# Nanobody variants against a HicA family toxin

The target was an addiction module toxin of the HicA family, with the sequence: MSSVDYSRLRSLAARRLIRALLDEGFLFVRQRGSHRRYAHPDGRRVTVPFTRSGETFAAGTLKSIIELQAKWSGEDLQRMGLL

The starting nanobody, numbered sequentially along its chain, was: EVQVVESGGGLVQPGGSLRLSCAASGFSDGGKNQVTAWYRQAPGNQHERVAIIFLKGRTIYPDSVKGRFTISRDNAKNTGYLQMNSLKSEDTAVYYCARIKVNFDDGTQTYYWGQGTQVTVSS

A model of the two together, with the target as the first chain:
Amino acid sequence: MSSVDYSRLRSLAARRLIRALLDEGFLFVRQRGSHRRYAHPDGRRVTVPFTRSGETFAAGTLKSIIELQAKWSGEDLQRMGLL
Amino acid sequence: EVQVVESGGGLVQPGGSLRLSCAASGFSDGGKNQVTAWYRQAPGNQHERVAIIFLKGRTIYPDSVKGRFTISRDNAKNTGYLQMNSLKSEDTAVYYCARIKVNFDDGTQTYYWGQGTQVTVSS
Repeated sequence: MSSVDYSRLRSLAARRLIRALLDEGFLFVRQRGSHRRYAHPDGRRVTVPFTRSGETFAAGTLKSIIELQAKWSGEDLQRMGLL
Repeated sequence: EVQVVESGGGLVQPGGSLRLSCAASGFSDGGKNQVTAWYRQAPGNQHERVAIIFLKGRTIYPDSVKGRFTISRDNAKNTGYLQMNSLKSEDTAVYYCARIKVNFDDGTQTYYWGQGTQVTVSS
């Protein structure tokens, strides 16, 4: 099990993160201002800061989305082609 | 124009089986990027999702139907299926197919619903 290098993931654009969410079964719920919510049929919910599709994220924000909200592991990220 | 048409409903005895079909047409990409889900609604109840198959083929079922219902799809025919086995009277409902077109460009989706097909489980 390799640790996830979130500094490398800083270049991940919001469009790519959202695409990964959609590929993994999350669906758009709504957007309130700069916050987009996605929900998975298994009950997981993810809120993505989003004003433009090309924006990137601070490493802490990205870690929260990936580990706490989407509950993805480093192995999941490798399978998705994000690492 | 997109059309979604369910078929395969009917009257069946408890313990019986039915296979529902969900044919779709009019999608410019031939049905790519579609999540297929089945919902049901009995009189006096809120609708309930009973099966969903994701873009990559994983499936999820609520406990009420898990082990009895199986969702599948044939992408070449742009058709989804719900195999319902060991049917019970509480499965009586109108069943709706939803084709959920994922819009990767803006990160949202569009729902396309069929008109529904009646399933009645009674002796």

Every structure and effect on binding described here was computed, and none was measured experimentally.

## G to E at position 107

The first trial changed G to E at position 107, in CDR3, and the nanobody was predicted to bind far worse. G107 had formed a backbone hydrogen bond to Y38 in a target strand, whereas the variant could not be placed reliably. There was probably little room for a side chain so close to the strand.

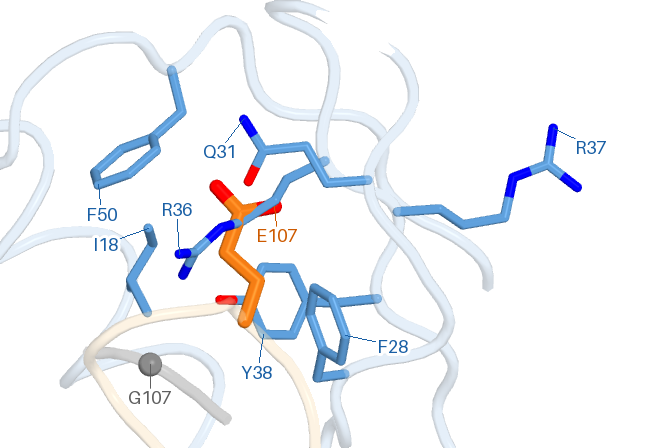
G to E at position 107, laid onto the earlier pose, with the old residue gray, the new orange and target residues including R36 and Y38 blue. Dashes in these pictures mark polar contacts in a single prediction; the description keeps to bonds found in a majority of the models.

## N to Q at position 103

Predicted binding was much worse with N to Q at position 103. The CDR3 asparagine had only grazed target L22, and no dependable pose emerged for the variant. So faint a contact did not explain the loss.

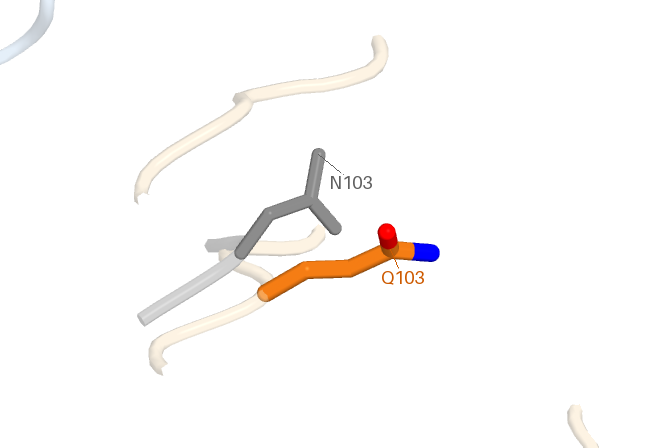
N to Q at position 103 on the earlier pose, with no target residue near enough to draw.

## Y to F at position 111

With Y to F at position 111, the nanobody was predicted to bind worse. Y111, in CDR3, had lightly touched target L27, and removing its hydroxyl left the binding pose uncertain. The contacts did not reveal why the hydroxyl mattered.

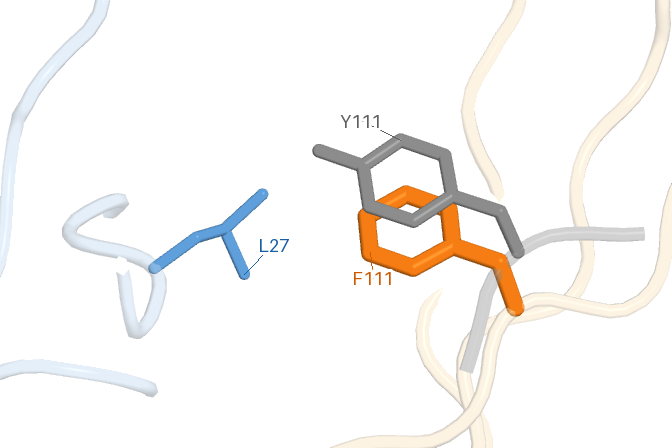
Y to F at position 111, beside target L27.

## F to H at position 104

The mutation of F to H at position 104 made predicted binding far worse. From CDR3, F104 had rested against R19, L22 and D23 on a target helix. The variant lacked a trustworthy pose, but a smaller, more polar ring would plausibly cover the leucine and the neighbouring side-chain carbons less well.

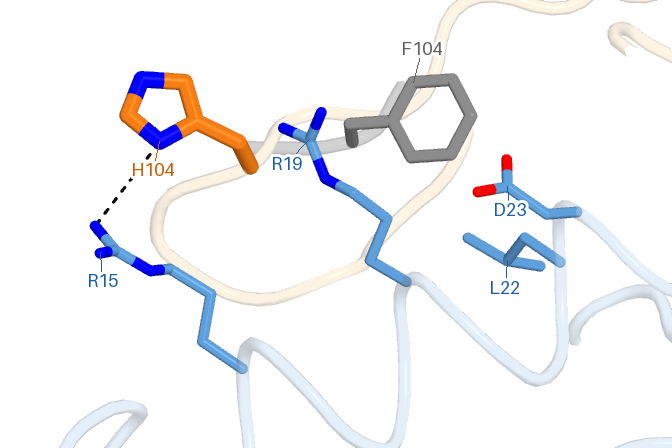
F to H at position 104, with target R15, R19, L22 and D23.

## Q to H at position 109

A variant carrying Q to H at position 109 was predicted to bind much worse. Q109, in CDR3, had packed against target L27 and F28 and hydrogen-bonded to the F28 backbone. Histidine may have been unable to match the reach and flexibility of glutamine, although its placement was too uncertain to confirm this.

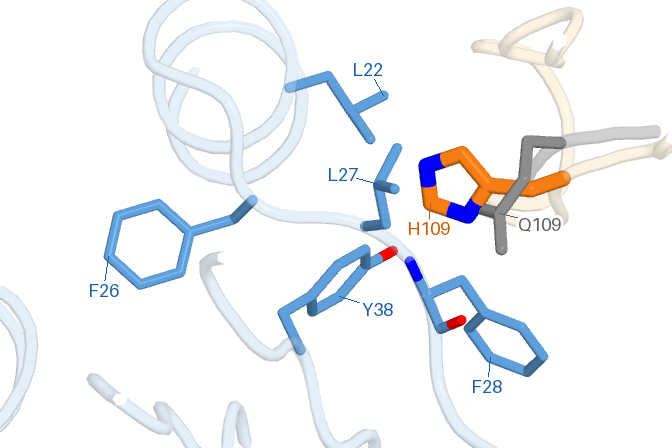
Q to H at position 109 on the earlier pose, with target residues including L27 and F28.

## T to V at position 108

Far worse binding was predicted for T to V at position 108. The CDR3 threonine had lain against target F28, and the variant had no well-defined pose. Valine has nearly the same shape but a methyl in place of the hydroxyl, which suggested a role for that polar group.

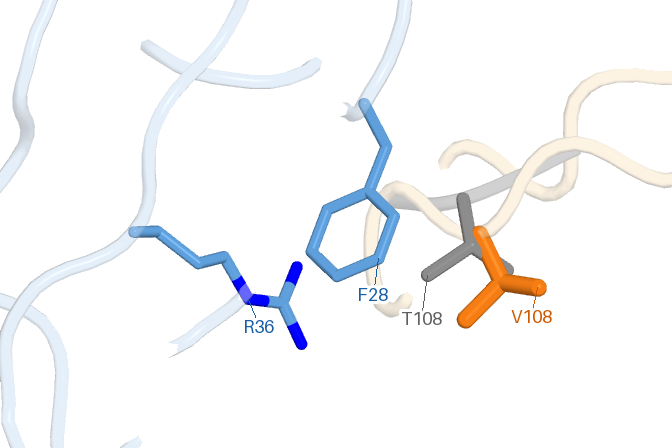
T to V at position 108, overlaid on the earlier pose beside target F28 and R36.

## F to R at position 54

Changing F to R at position 54, in CDR2, gave much worse predicted binding, so the starting design remained the current lead. F54 had covered target G25, H40 and P41. No reliable complex was obtained with arginine, whose long, charged side chain probably suited this patch poorly.

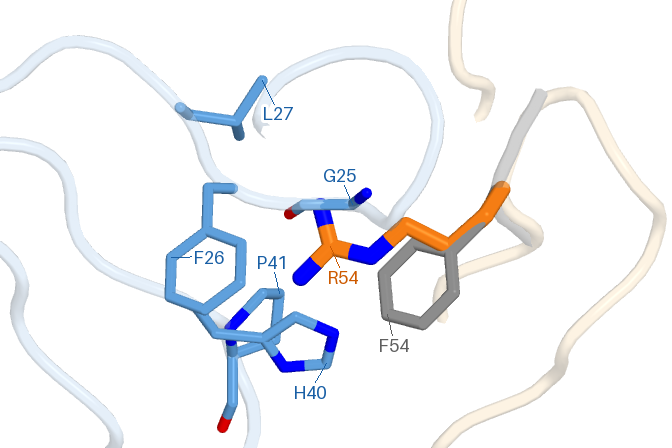
F to R at position 54 on the earlier pose, with target residues including G25, H40 and P41.

## V to I at position 102

The nanobody with V to I at position 102 was predicted to bind better and became the current lead. Both side chains packed from CDR3 against L22 on the target helix. Isoleucine preserves the branched, nonpolar character of valine while adding a carbon, so it may have filled the space beside L22 more completely.

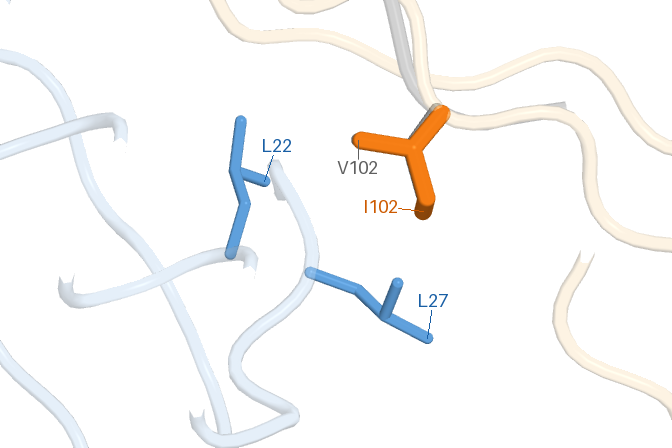
V to I at position 102, with target L22 and L27.

## I to T at position 60

Relative to the new lead, I to T at position 60 worsened predicted binding. In that lead, I60 of CDR2 had brushed target H40, P41 and D42, whereas threonine kept no persistent contact. Nanobody R58 gained a hydrogen bond to the backbone of target E24, but this apparently did not make up for losing the larger nonpolar side chain.

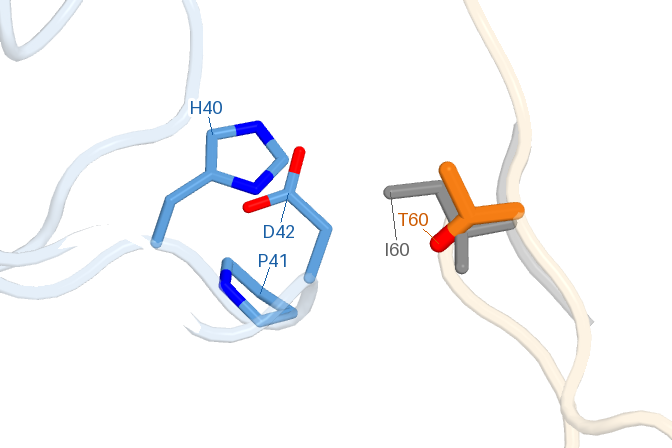
I to T at position 60, with target H40, P41 and D42.

## Q to L at position 109

The trial of Q to L at position 109 yielded much worse predicted binding, and the pose could not be established. Leucine might in principle pack against target L27 and F28 as glutamine had, but its side chain cannot hydrogen-bond to the F28 backbone. Together with the histidine result, this pointed to a need for the glutamine amide.

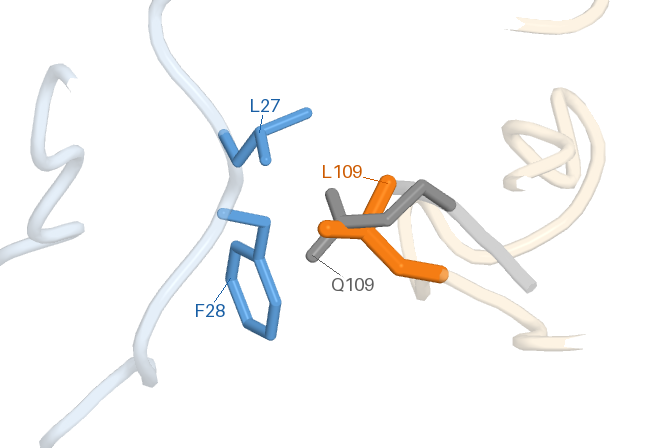
Q to L at position 109, laid onto the earlier pose beside target L27 and F28.

## F to R at position 104

After mutation of F to R at position 104, the nanobody was expected to bind far worse. The phenyl ring had covered target R19, L22 and D23, and no credible arrangement was found with arginine. Repulsion from target R19 was possible, but loss of a broad nonpolar face would account for both arginine and histidine.

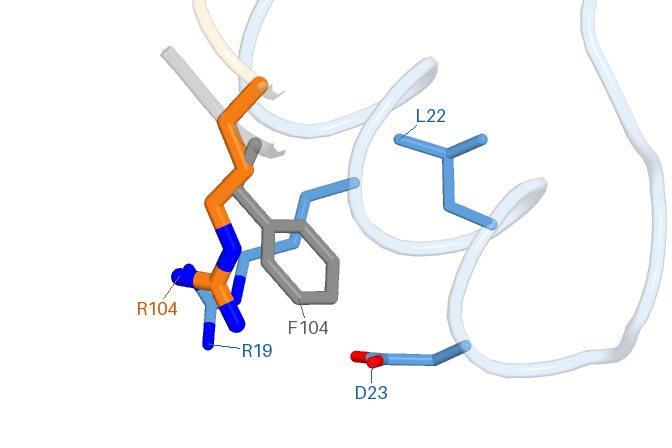
F to R at position 104 on the earlier pose, with target R19, L22 and D23.

## G to A at position 107

Binding was predicted to be much worse with G to A at position 107. The modelled complex was too uncertain to show whether the backbone hydrogen bond to target Y38 survived. Since a methyl group was poorly tolerated, as glutamate had been, the position seemed to require either the small size of glycine or its unusual backbone freedom.

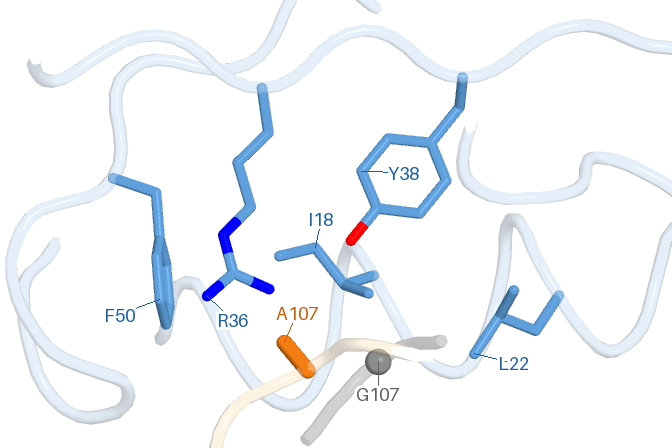
G to A at position 107, with target I18, L22, R36, Y38 and F50.

## Q to W at position 109

Changing Q to W at position 109 produced a variant predicted to bind far worse, with no secure placement on the target. The bulky indole presumably could not reproduce the fit of glutamine against target L27 and F28 together with its bond to the F28 backbone. Neither rings nor an aliphatic chain had substituted for the amide.

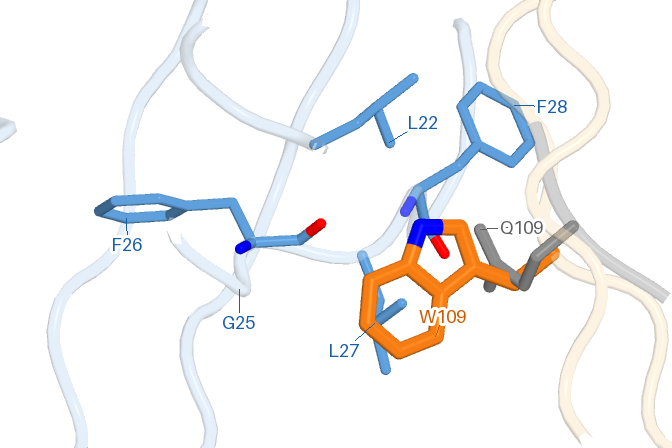
Q to W at position 109, overlaid on the earlier pose with target residues including L27 and F28.

## T to S at position 108

For T to S at position 108, the prediction was much worse binding. Serine retained the hydroxyl but lacked the methyl group of the threonine that had met target F28, and its pose was unresolved. Read alongside valine, this suggested that both the hydroxyl and the branched shape were needed.

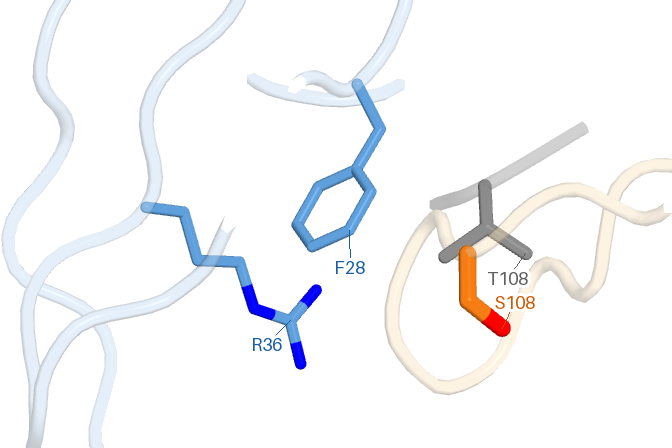
T to S at position 108, with target F28 and R36.

## D to L at position 106

Better binding was predicted for D to L at position 106, and the mutation joined I102 in the current lead. This CDR3 residue hydrogen-bonded to target R36 through its backbone both before and after, so the contacts did not explain the gain. Removing the charge may have altered the conformation or solvation of the loop.

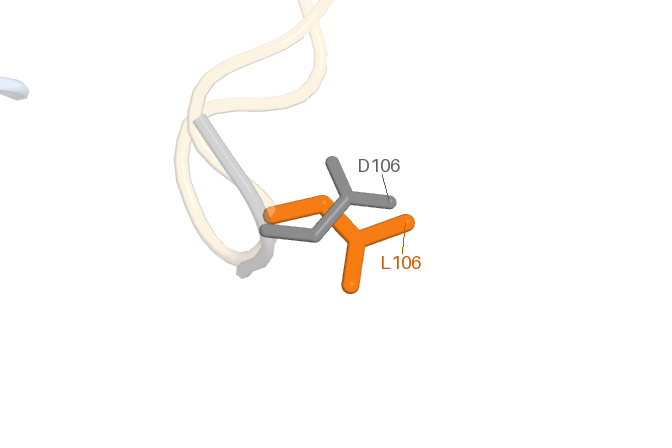
D to L at position 106, with no target residue close enough to be shown.

## F to L at position 54

With F to L at position 54, the nanobody was predicted to bind better, and this mutation was also carried forward. Leucine kept the packing against target G25 but gave up that against H40 and P41, while nanobody R58 came to rest on target D42. A smaller side chain that stayed nonpolar, unlike arginine, may have let CDR2 settle more favourably.

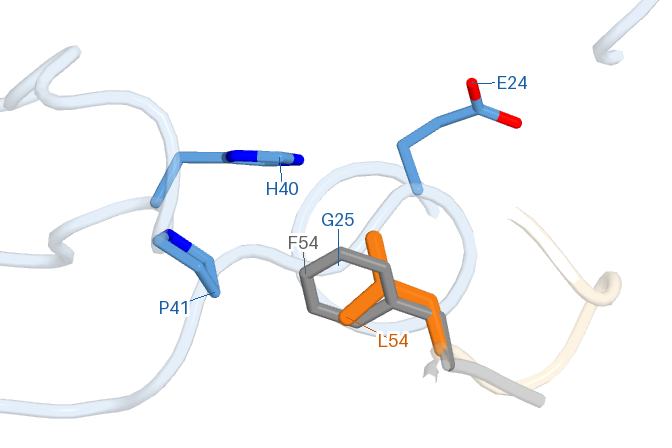
F to L at position 54, with target E24, G25, H40 and P41.

## I to T at position 100

The variant with I to T at position 100 was predicted to bind worse than the current lead. Either residue made only glancing contact with target L27, leaving the loss without a clear cause at the interface. Isoleucine may have helped to support CDR3 from within the nanobody.

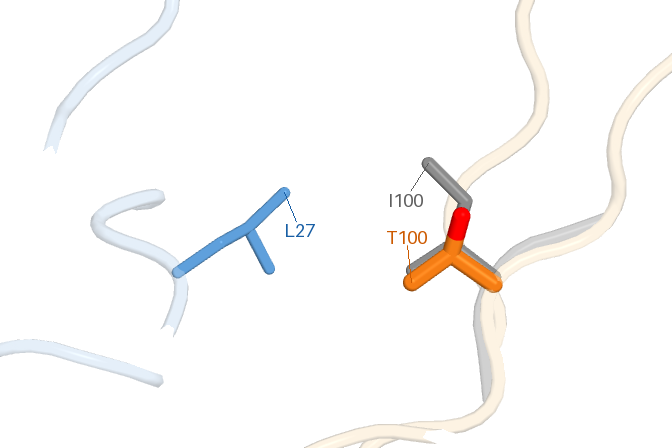
I to T at position 100, beside target L27.

## K to H at position 56

Predicted binding was essentially unchanged by K to H at position 56, and the current lead kept lysine. K56, in CDR2, had formed salt bridges with target D23 and E24 while lying near the positive charge of target R79. Histidine instead packed against D23 and hydrogen-bonded to it. These contacts and reduced repulsion may have offset the lost salt bridges.

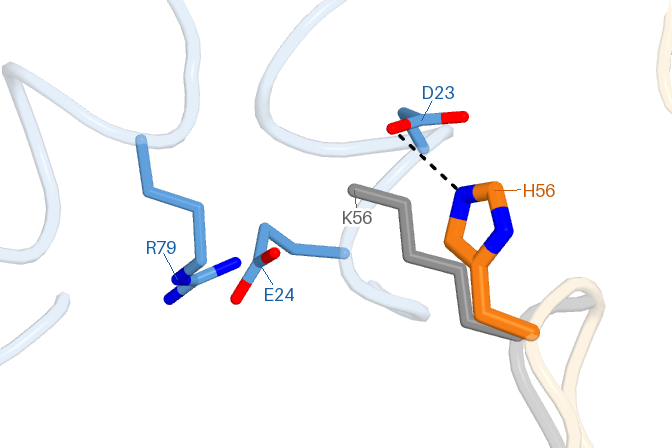
K to H at position 56, with target D23, E24 and R79.

## I to L at position 60

A nanobody bearing I to L at position 60 was predicted to bind about as well as the current lead, and the mutation was not retained. Isoleucine had packed against target P41 and D42, whereas leucine met only D42, and nanobody R58 lost its packing on that residue. Given the threonine result, nonpolar bulk appeared to matter more than these exact contacts.

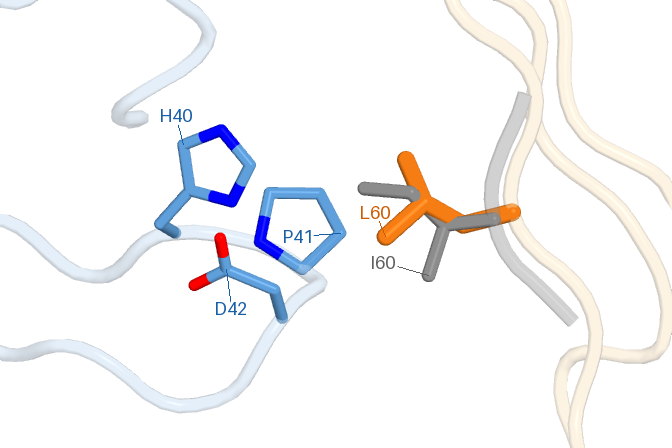
I to L at position 60, with target H40, P41 and D42.

## The design combining L54, I102 and L106

The best design carried V to I at position 102, D to L at position 106 and F to L at position 54. It was predicted to bind far better than the starting nanobody, and its interface was modelled with confidence.

Its sequence was: EVQVVESGGGLVQPGGSLRLSCAASGFSDGGKNQVTAWYRQAPGNQHERVAIILLKGRTIYPDSVKGRFTISRDNAKNTGYLQMNSLKSEDTAVYYCARIKINFDLGTQTYYWGQGTQVTVSS

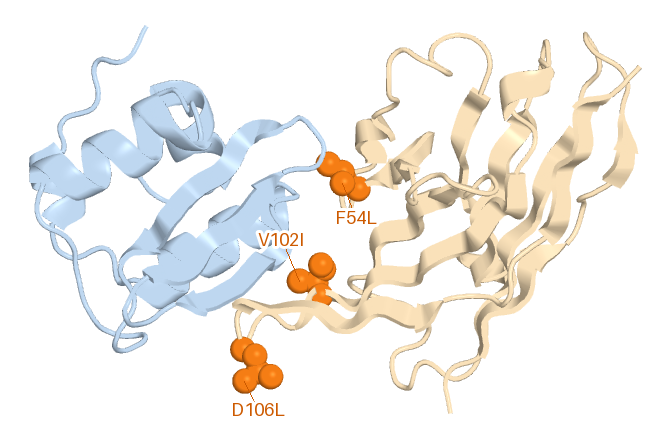
The whole final complex, with the target pale blue, the nanobody pale orange and side chains that differ from the start as orange spheres.

## What the predictions favoured

Along the target strands, the predictions favoured a closely specified stretch of CDR3. The backbones of nanobody L106 and G107 bonded to target R36, and that of G107 also to Y38. Nanobody T108 and Q109 lay against target F28, with the glutamine also meeting L27 and bonding to the F28 backbone. Leucine was preferred to aspartate at position 106, while every replacement tried at positions 107 to 109 was strongly disfavoured. Around L22 on the target helix, the preference was for nonpolar cover from isoleucine at 102 and phenylalanine at 104.

In CDR2, the predictions favoured leucine at 54 against target G25, isoleucine or leucine at 60 beside the target loop containing P41 and D42, and lysine or histidine at 56 facing target D23. Nanobody R49 and I52 also contacted target P41, and R58 formed a salt bridge with target D42, but these positions were not varied.

The changes to avoid, on predicted binding, were polar or charged replacements at positions 54, 60, 100 and 104, and an added side chain at 107. Even conservative mutations at 103 and 111 were unfavourable, so a faint contact with this target did not mean that a residue was free to change.